# Substitutions in a nanobody against a bacterial glutaredoxin

Target, a bacterial glutaredoxin: MKKKIKLYTWSYCPYCKRATALLKHKNLAFTEIGIDGDPDAFEKLAAKTGQRSVPFIFIEDEFIGGYDELKALEDQNALEKMVL

Starting nanobody, numbered sequentially along its chain: EVQLVESGGGLVQPGGSLRLSCAASGFTSEYAVLYWVRQAPGKGLEWVSEILVRNGGTKYPDSVKGRFTISRDNAKNTLYLQMNSLRPEDTAVYYCAKMDEGPTGGYYMYRGQGTLVTVSS

Here is the predicted structure of the unmutated complex.
């Protein structure tokens, strides 16, 4: 069974849009959770991950990082394998 | 370096008005979204307004809609919050915030140190 991909995003974030576009092009399912109206959620995610930027990207329970980290996995042909 | 400094807070009676200012320094991209958020005593952060740099579009939660107006003076790099018909439940520390492109790939949240608004008889 494929692992679930989850992104926490902000509506006007270009890196969030790039991340979801990459996943769509790879035919990888994901859940997008907008946190625009929830600054508490942002601060909790930042404290949990050490990252103060969106998107926050998880594969199952593992924090991957943001768009740059997702793109690096795709460039290494590793992304689909991590979801399996 | 991005810095945000709020001013204009104080003590005001219910039904009164205040205008908050936020002086921004550093870079602001066309993709930036500027916010006011507040933290009431013993509570978490609550979003109270946003304005998009790209098109000037604004949004408000129902709790302040019709009473608060966010605006921006691009020439002075200054964000404002006009607060009218203030209520005791509007008592909070008000923070100016920005979501914008940062030094490494990502969309970062920047926030000032806050200004206290107390609405009390």
């Amino acid at each position: 069974m494929k692992k679930k991909i989850k992104l926490y995003t902000w509506s006007y974030c270009p890196y969030c849009k790039r991340a979801t576009a990459l996943l769509k092009h790879k035919n990888l399912a994901f859940t997008e959770i907008g946190i625009d109206g929830d600054p508490d959620a942002f601060e909790k995610l930042a404290a949990k991950t050490g990252q103060r930027s969106v998107p926050f990207i998880f594969i199952e329970d593992e924090f991957i990082g943001g768009y740059d980290e997702l793109k690096a996995l795709e460039d290494q042909n590793a992304l689909e394998k991590m979801v399996l | 370096e991005v810095q945000l400094v709020e001013s204009g807070g104080g003590l005001v009676q219910p039904g009164g008005s205040l205008r908050l200012s936020c002086a921004a320094s550093g870079f602001t991209s066309e993709y930036a979204v500027l916010y006011w958020v507040r933290q009431a005593p013993g509570k978490g952060l609550e979003w109270v307004s946003e304005i998009l740099v790209r098109n000037g579009g604004t949004k408000y939660p129902d709790s302040v809609k019709g009473r608060f107006t966010i605006s921006r003076d691009n020439a002075k790099n200054t964000l404002y919050l006009q607060m009218n018909s203030l209520r005791p439940e509007d008592t909070a520390v008000y923070y100016c915030a920005k979501m914008d492109e940062g030094p490494t790939g990502g969309y970062y949240m920047y926030r000032g140190q806050g200004t206290l608004v107390t609405v009390s008889s």

Nothing was measured at the bench; all structures and effects on binding are a model's predictions.

## Trial 1

The binder substitutions were Gly105 to Ser and Tyr107 to Phe, both in the CDR3 loop. Gly105 had grazed target Tyr15 and Asp68, while Tyr107 lay against target Trp10, Tyr12, Cys13, Pro14 and Val54.

The pair came out ahead in the prediction and was kept. Ser105 met target Tyr15 and Tyr67 and hydrogen-bonded to Asp68 through backbone and side chain. Binder Glu101 gained a hydrogen bond to target Tyr15. Phe107 retained only target Cys13, Pro14 and a backbone hydrogen bond with Val54, so the small, polar serine seemed the likelier contributor.

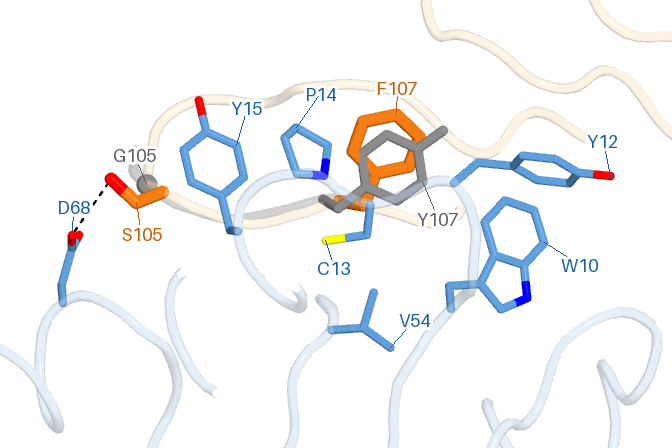
Tyr107 to Phe and Gly105 to Ser near target Pro14, Tyr15 and Asp68, with old side chains gray, new ones orange and target residues blue. Dashes in these pictures mark polar contacts in a single prediction; the description keeps to bonds found in a majority of the models.

## Trial 2

Glu50 to Val, Phe107 to Tyr, Tyr108 to Gln and Met109 to Tyr came next. Glu50 had hydrogen-bonded to target Tyr12. Phe107 had touched target Cys13 and Pro14, Tyr108 target Ser53, and Met109 target Phe42.

This variant came out far behind the best design so far. It could not be placed reliably on the target, so the loss of Glu50's hydrogen bond was only one possible cause.

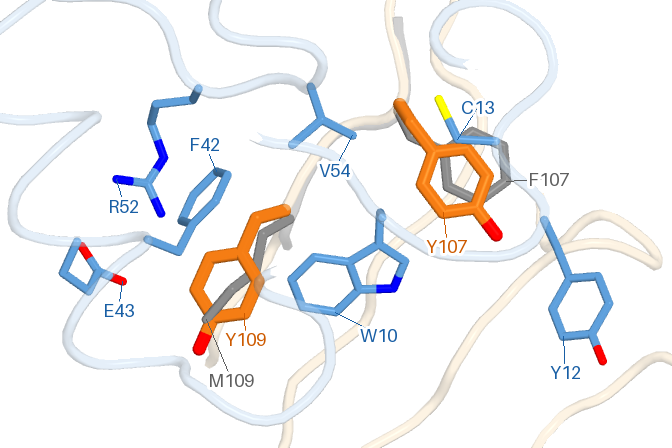
Phe107 to Tyr and Met109 to Tyr near target Cys13, Phe42 and Val54.

## Trial 3

This trial combined Tyr35 to Val, Lys59 to Arg and Phe107 to Ile. The old residues had respectively rested on target Trp10, brushed Tyr12, and covered Cys13 and Pro14.

The prediction put it far behind, with no dependable binding geometry. Replacing two rings with smaller, branched side chains may have removed needed packing.

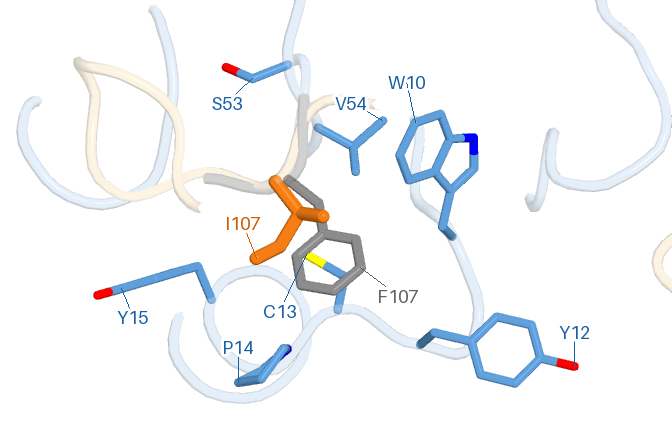
Phe107 to Ile near target Cys13, Pro14 and Val54.

## Trial 4

The substitutions were Tyr31 to Asn, Thr104 to Asp, Phe107 to Tyr and Met109 to Tyr. Tyr31 had lacked a stable contact, and Thr104 had grazed target Asp68. Phe107 had sat on target Cys13 and Pro14, and Met109 on target Phe42.

The set came out ahead and was carried forward. Asn31 hydrogen-bonded to the backbone of target Tyr12. Tyr107 regained target Trp10, Tyr12 and Val54 packing but left Pro14. Tyr109 kept target Phe42 and formed a backbone hydrogen bond with Arg52. These gains may have outweighed placing Asp104 near the like charge of target Asp68. Both new tyrosines had also appeared in trial 2, shifting suspicion there toward Val50 or Gln108.

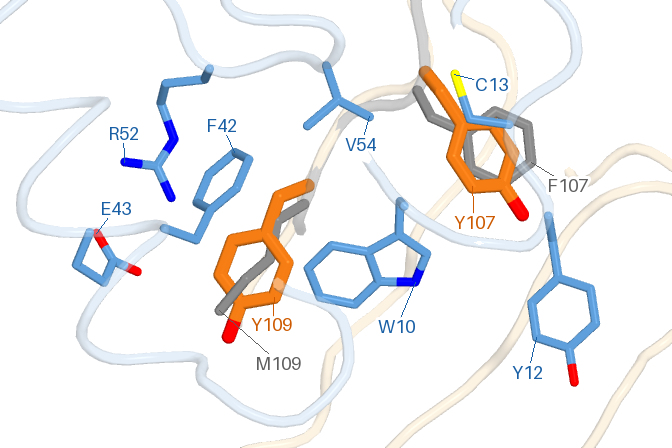
Phe107 to Tyr and Met109 to Tyr near target Trp10, Phe42 and Arg52.

## Trial 5

Tyr35 to Val accompanied Ser105 to His, Gly106 to Asp and Tyr107 to Asn. Tyr35 had hydrogen-bonded to target Trp10, and Ser105 to target Asp68. Gly106 had skimmed target Tyr15, Ser53 and Val54, while Tyr107 covered the patch around target Cys13.

The result fell far behind in the prediction and gave no trustworthy complex. Lost aromatic packing and a crowded CDR3 were both plausible causes.

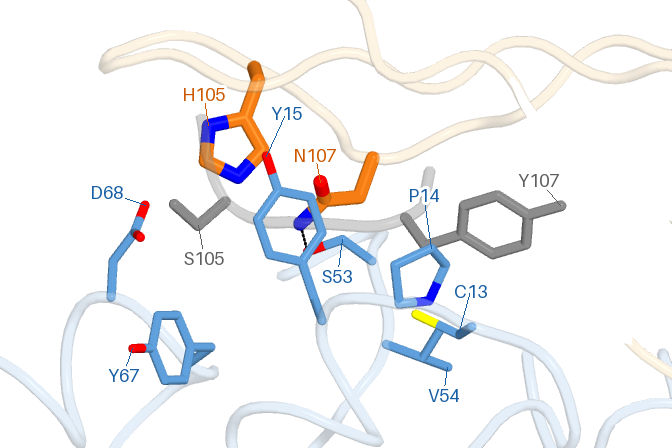
Tyr107 to Asn and Ser105 to His near target Cys13, Tyr15 and Asp68.

## Trial 6

Met99 to Phe was paired with Ser105 to Gly. Met99 had leaned on target Trp10, and Ser105 had engaged target Tyr15, Tyr67 and Asp68.

The pair came out behind. Phe99 reached target Trp10, Phe42 and Val54, but binder Tyr107 lost its Trp10 contact, and Gly105 only brushed serine's former partners. Losing the hydrogen bonds to target Asp68 probably cost more than the ring could offer.

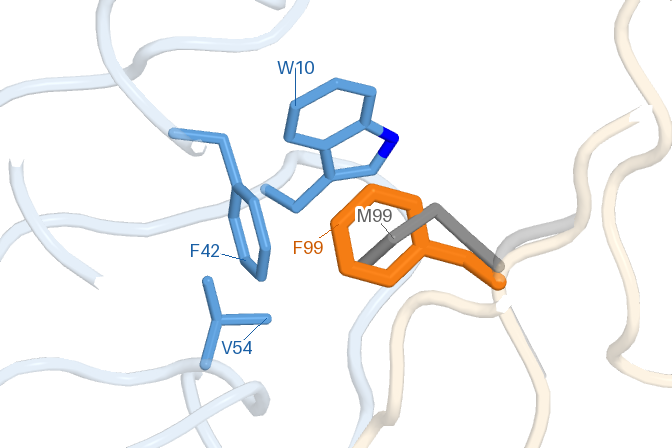
Met99 to Phe near target Trp10, Phe42 and Val54.

## Trial 7

Leu34 to Asp and Tyr109 to Glu joined Met99 to Phe and Ser105 to Gly. Leu34 had made no lasting target contact, while Tyr109 held target Phe42 and Arg52. Met99 had touched target Trp10, and Ser105 had bonded to target Asp68.

In the prediction this landed far behind, without a reliable placement. Position 34 usually faces a nanobody's core, where a charge is costly, and glutamate was probably a poor partner for target Phe42.

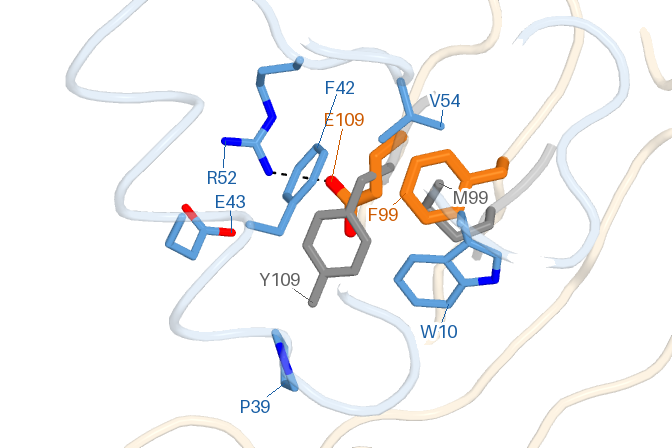
Tyr109 to Glu and Met99 to Phe near target Trp10, Phe42 and Glu43.

## Trial 8

The binder received Asn31 to Thr, Leu52 to Tyr, Gly106 to Glu and Tyr109 to Arg. Asn31 and Leu52 had contacted target Tyr12, Gly106 had skimmed target Tyr15, Ser53 and Val54, and Tyr109 had held target Phe42 and Arg52.

It came out far behind, and its position on the target was uncertain. Glutamate may not have fitted in glycine's space, or arginine may have suited target Phe42 poorly.

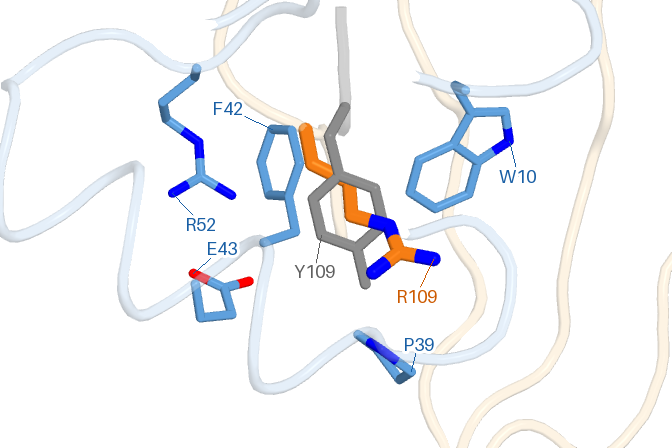
Tyr109 to Arg, overlaid on the earlier design's pose, near target Phe42, Glu43 and Arg52.

## Trial 9

Tyr35 to Ile, Glu50 to Leu and Tyr108 to Leu were made together. Tyr35 and Glu50 had hydrogen-bonded to target Trp10 and Tyr12 respectively, and Tyr108 had lain along target Arg52 and Ser53.

The trio finished far behind in the prediction, with no credible complex. Aliphatic side chains cannot make those hydrogen bonds, which may explain why hydrophobicity was not enough.

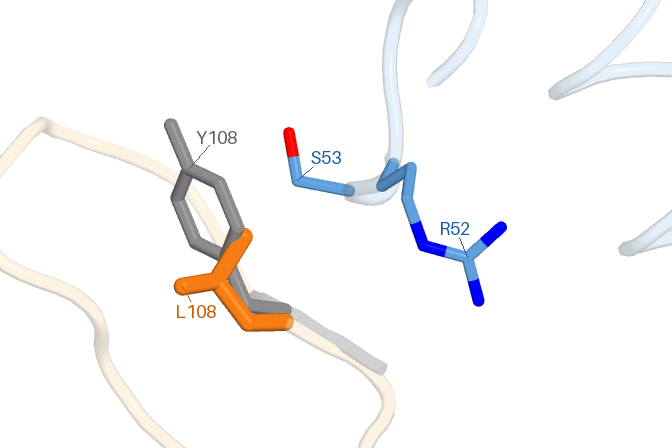
Tyr108 to Leu near target Arg52 and Ser53.

## Trial 10

Here the binder substitutions were Leu52 to Gln, Arg54 to Lys and Asp104 to Thr. Leu52 had rested on target Tyr12, Arg54 had no regular partner, and Asp104 had sat near target Asp68.

The variant came out behind. Gln52 kept its packing on target Tyr12 and added a hydrogen bond, and Thr104 removed the like-charge pairing, so the contacts did not explain the result.

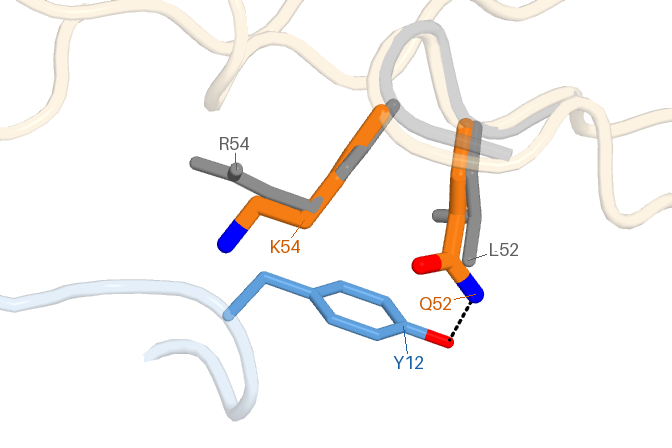
Leu52 to Gln and Arg54 to Lys with target Tyr12.

## Trial 11

Leu34 to Tyr, Arg54 to Lys and Met99 to Phe followed. Of the old residues, only Met99 had consistently touched the target, at Trp10.

This combination came out ahead in the prediction and became the best design so far. Phe99 bridged target Trp10 and Phe42, and binder Leu45 gained packing against target Asp40. Tyr34 and Lys54 made no stable target contact. A ring between two aromatic partners, this time with Ser105 intact, was a plausible cause, though it was not tested alone.

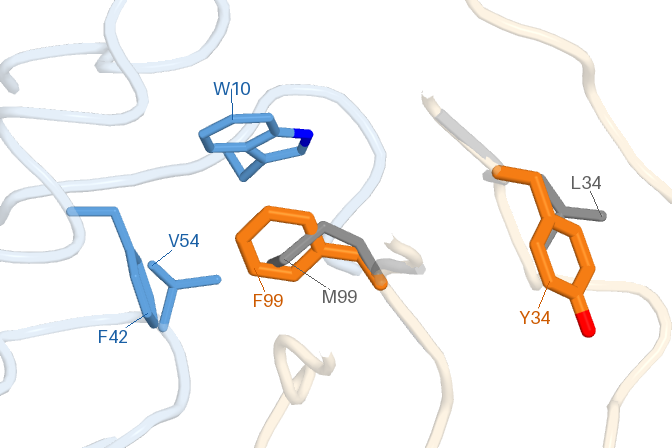
Met99 to Phe and Leu34 to Tyr with target Trp10, Phe42 and Val54.

## Trial 12

Glu50 to Asp, Leu52 to Phe and Lys59 to Arg all surrounded target Tyr12. Glu50 had hydrogen-bonded to it, Glu50 and Leu52 had pressed against it, and Lys59 had grazed it.

The prediction placed the variant far behind. Phe52 and Arg59 both contacted target Tyr12, but Asp50 did not. Binder Leu45 gained target Glu43 but lost its backbone hydrogen bond to Asp40, and binder Ser105 left target Tyr67. Aspartate, one carbon shorter than glutamate, probably could not reach its partner.

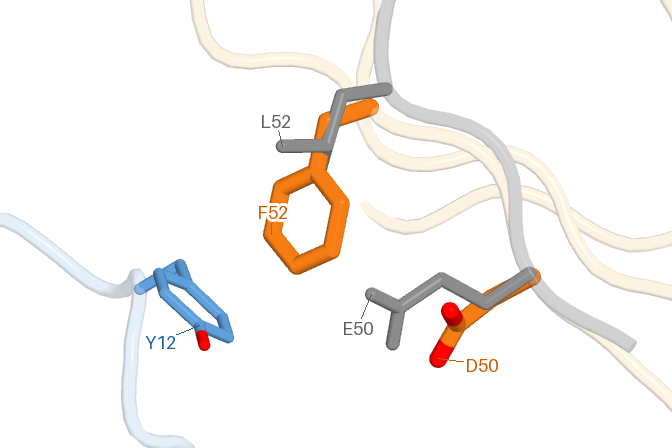
Leu52 to Phe and Glu50 to Asp with target Tyr12.

## Trial 13

Glu50 to Val came with Gly106 to Val and Tyr107 to Leu. Glu50 had bonded to target Tyr12, Gly106 had skimmed target Tyr15, Ser53 and Val54, and Tyr107 had covered target Tyr12, Cys13, Pro14 and Val54.

These came out far behind, leaving no dependable structure of the complex. A lost hydrogen bond, a stiffer loop or the missing ring could each have contributed.

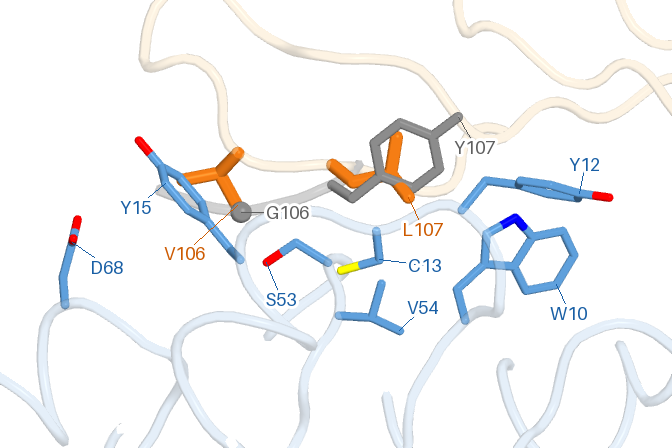
Tyr107 to Leu and Gly106 to Val near target Tyr12, Tyr15 and Val54.

## Trial 14

This trial made Tyr35 to Trp, Ser105 to Ile and Tyr108 to Glu. Tyr35 had hydrogen-bonded to target Trp10 and Ser105 to target Asp68, while Tyr108 rested on target Ser53.

The design ended far behind in the prediction. Trp35 spread over target Trp10, Gly37 and Pro39, and Ile105 touched target Tyr15 and Asp68, but neither hydrogen-bonded. Glu108 made only glancing contact, and binder Glu101 lost its bond to target Tyr15. Added bulk apparently could not replace the polar contacts.

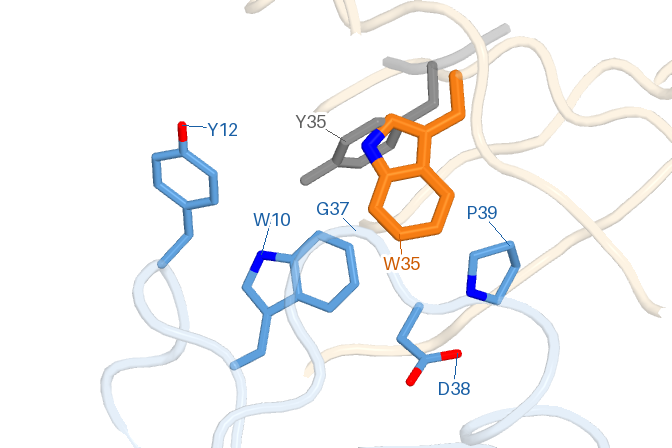
Tyr35 to Trp near target Trp10, Gly37 and Pro39.

## Trial 15

Glu101 to Asp, Ser105 to Gly and Tyr109 to Glu altered residues that had hydrogen-bonded to target Tyr15, Asp68 and Arg52 respectively. Tyr109 had also covered target Phe42.

The set came out far behind and could not be docked with confidence. It may have weakened several CDR3 anchors at once while bringing a negative charge near target Glu43.

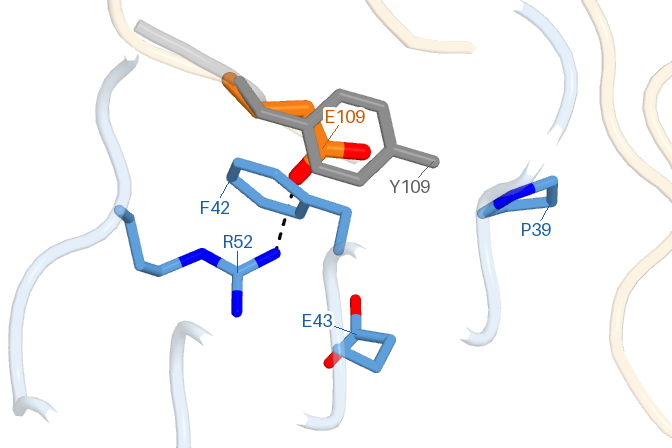
Tyr109 to Glu near target Phe42, Glu43 and Arg52.

## Trial 16

Lys59 to Gly was paired with Tyr107 to Gln. Lys59 had only brushed target Tyr12, whereas Tyr107 had spanned target Tyr12, Cys13, Pro14 and Val54.

The prediction left the pair far behind, with no settled placement. Losing the ring seemed the likelier cause, although glycine could also have loosened the binder's strand.

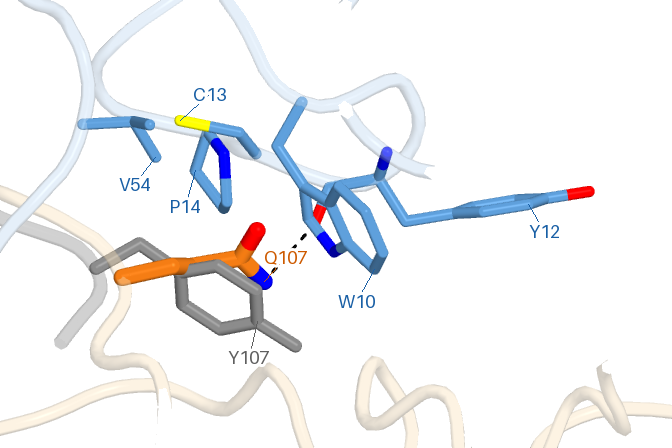
Tyr107 to Gln near target Tyr12, Cys13, Pro14 and Val54.

## Trial 17

The substitutions were Tyr34 to Asp, Phe99 to Met and Asp104 to Thr. Tyr34 had lacked a target partner, Phe99 had bridged target Trp10 and Phe42, and Asp104 had neighbored target Asp68.

This variant came out far behind. Met99 kept only target Trp10, and binder Val37, Leu45 and Glu101 lost interactions with target Pro39, Asp40 and Tyr15 respectively. Such scattered losses suggested that Asp34 had disturbed the fold, though its effect was not isolated.

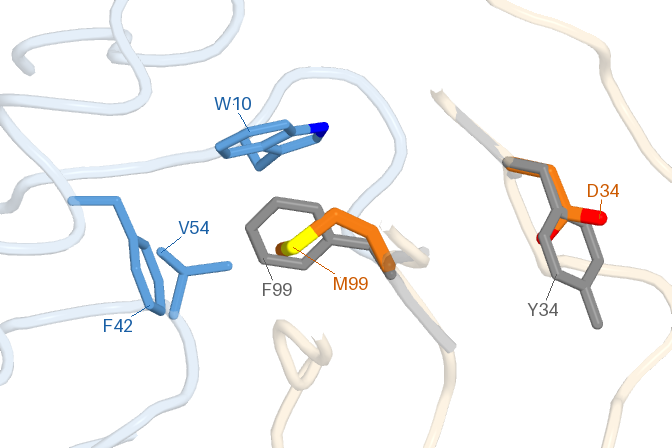
Phe99 to Met and Tyr34 to Asp with target Trp10, Phe42 and Val54.

## What this target wants from a binder

The best design overall came from trial 11 and was far ahead of the start in the prediction. It carried Tyr31 to Asn, Leu34 to Tyr, Arg54 to Lys, Met99 to Phe, Thr104 to Asp, Gly105 to Ser and Met109 to Tyr.

Final sequence: EVQLVESGGGLVQPGGSLRLSCAASGFTSENAVYYWVRQAPGKGLEWVSEILVKNGGTKYPDSVKGRFTISRDNAKNTLYLQMNSLRPEDTAVYYCAKFDEGPDSGYYYYRGQGTLVTVSS

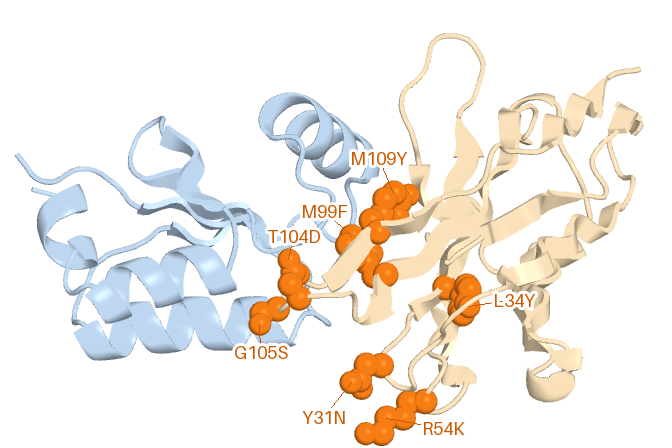
The final complex, with the target pale blue, the binder pale orange and side chains that differ from the start as orange spheres.

The predictions favor aromatic binder residues on the target's nonpolar patches: Phe99 against Trp10 and Phe42, Tyr or Phe at 107 over Cys13 and Pro14, and Tyr109 on Phe42. Positions 107 and 109 also pair their backbones with target Val54 and Arg52, with binder Tyr108 lying on target Ser53 between them.

They also favor polar side chains of the right length, with binder Tyr35, Glu50, Glu101 and Ser105 hydrogen-bonding to target Trp10, Tyr12, Tyr15 and Asp68 respectively. The binder's framework adds nonpolar contact from Val37, Leu45 and Trp47 around target Gly37 and Pro39, and a salt bridge from Arg111 to target Glu43.

Because substitutions came in groups, the things to avoid are inferences. The predictions disfavor removing the ring at binder position 35, 107 or 108, shortening Glu50 or making it aliphatic, replacing Ser105, enlarging Gly106, and putting a charge at 34 or 109.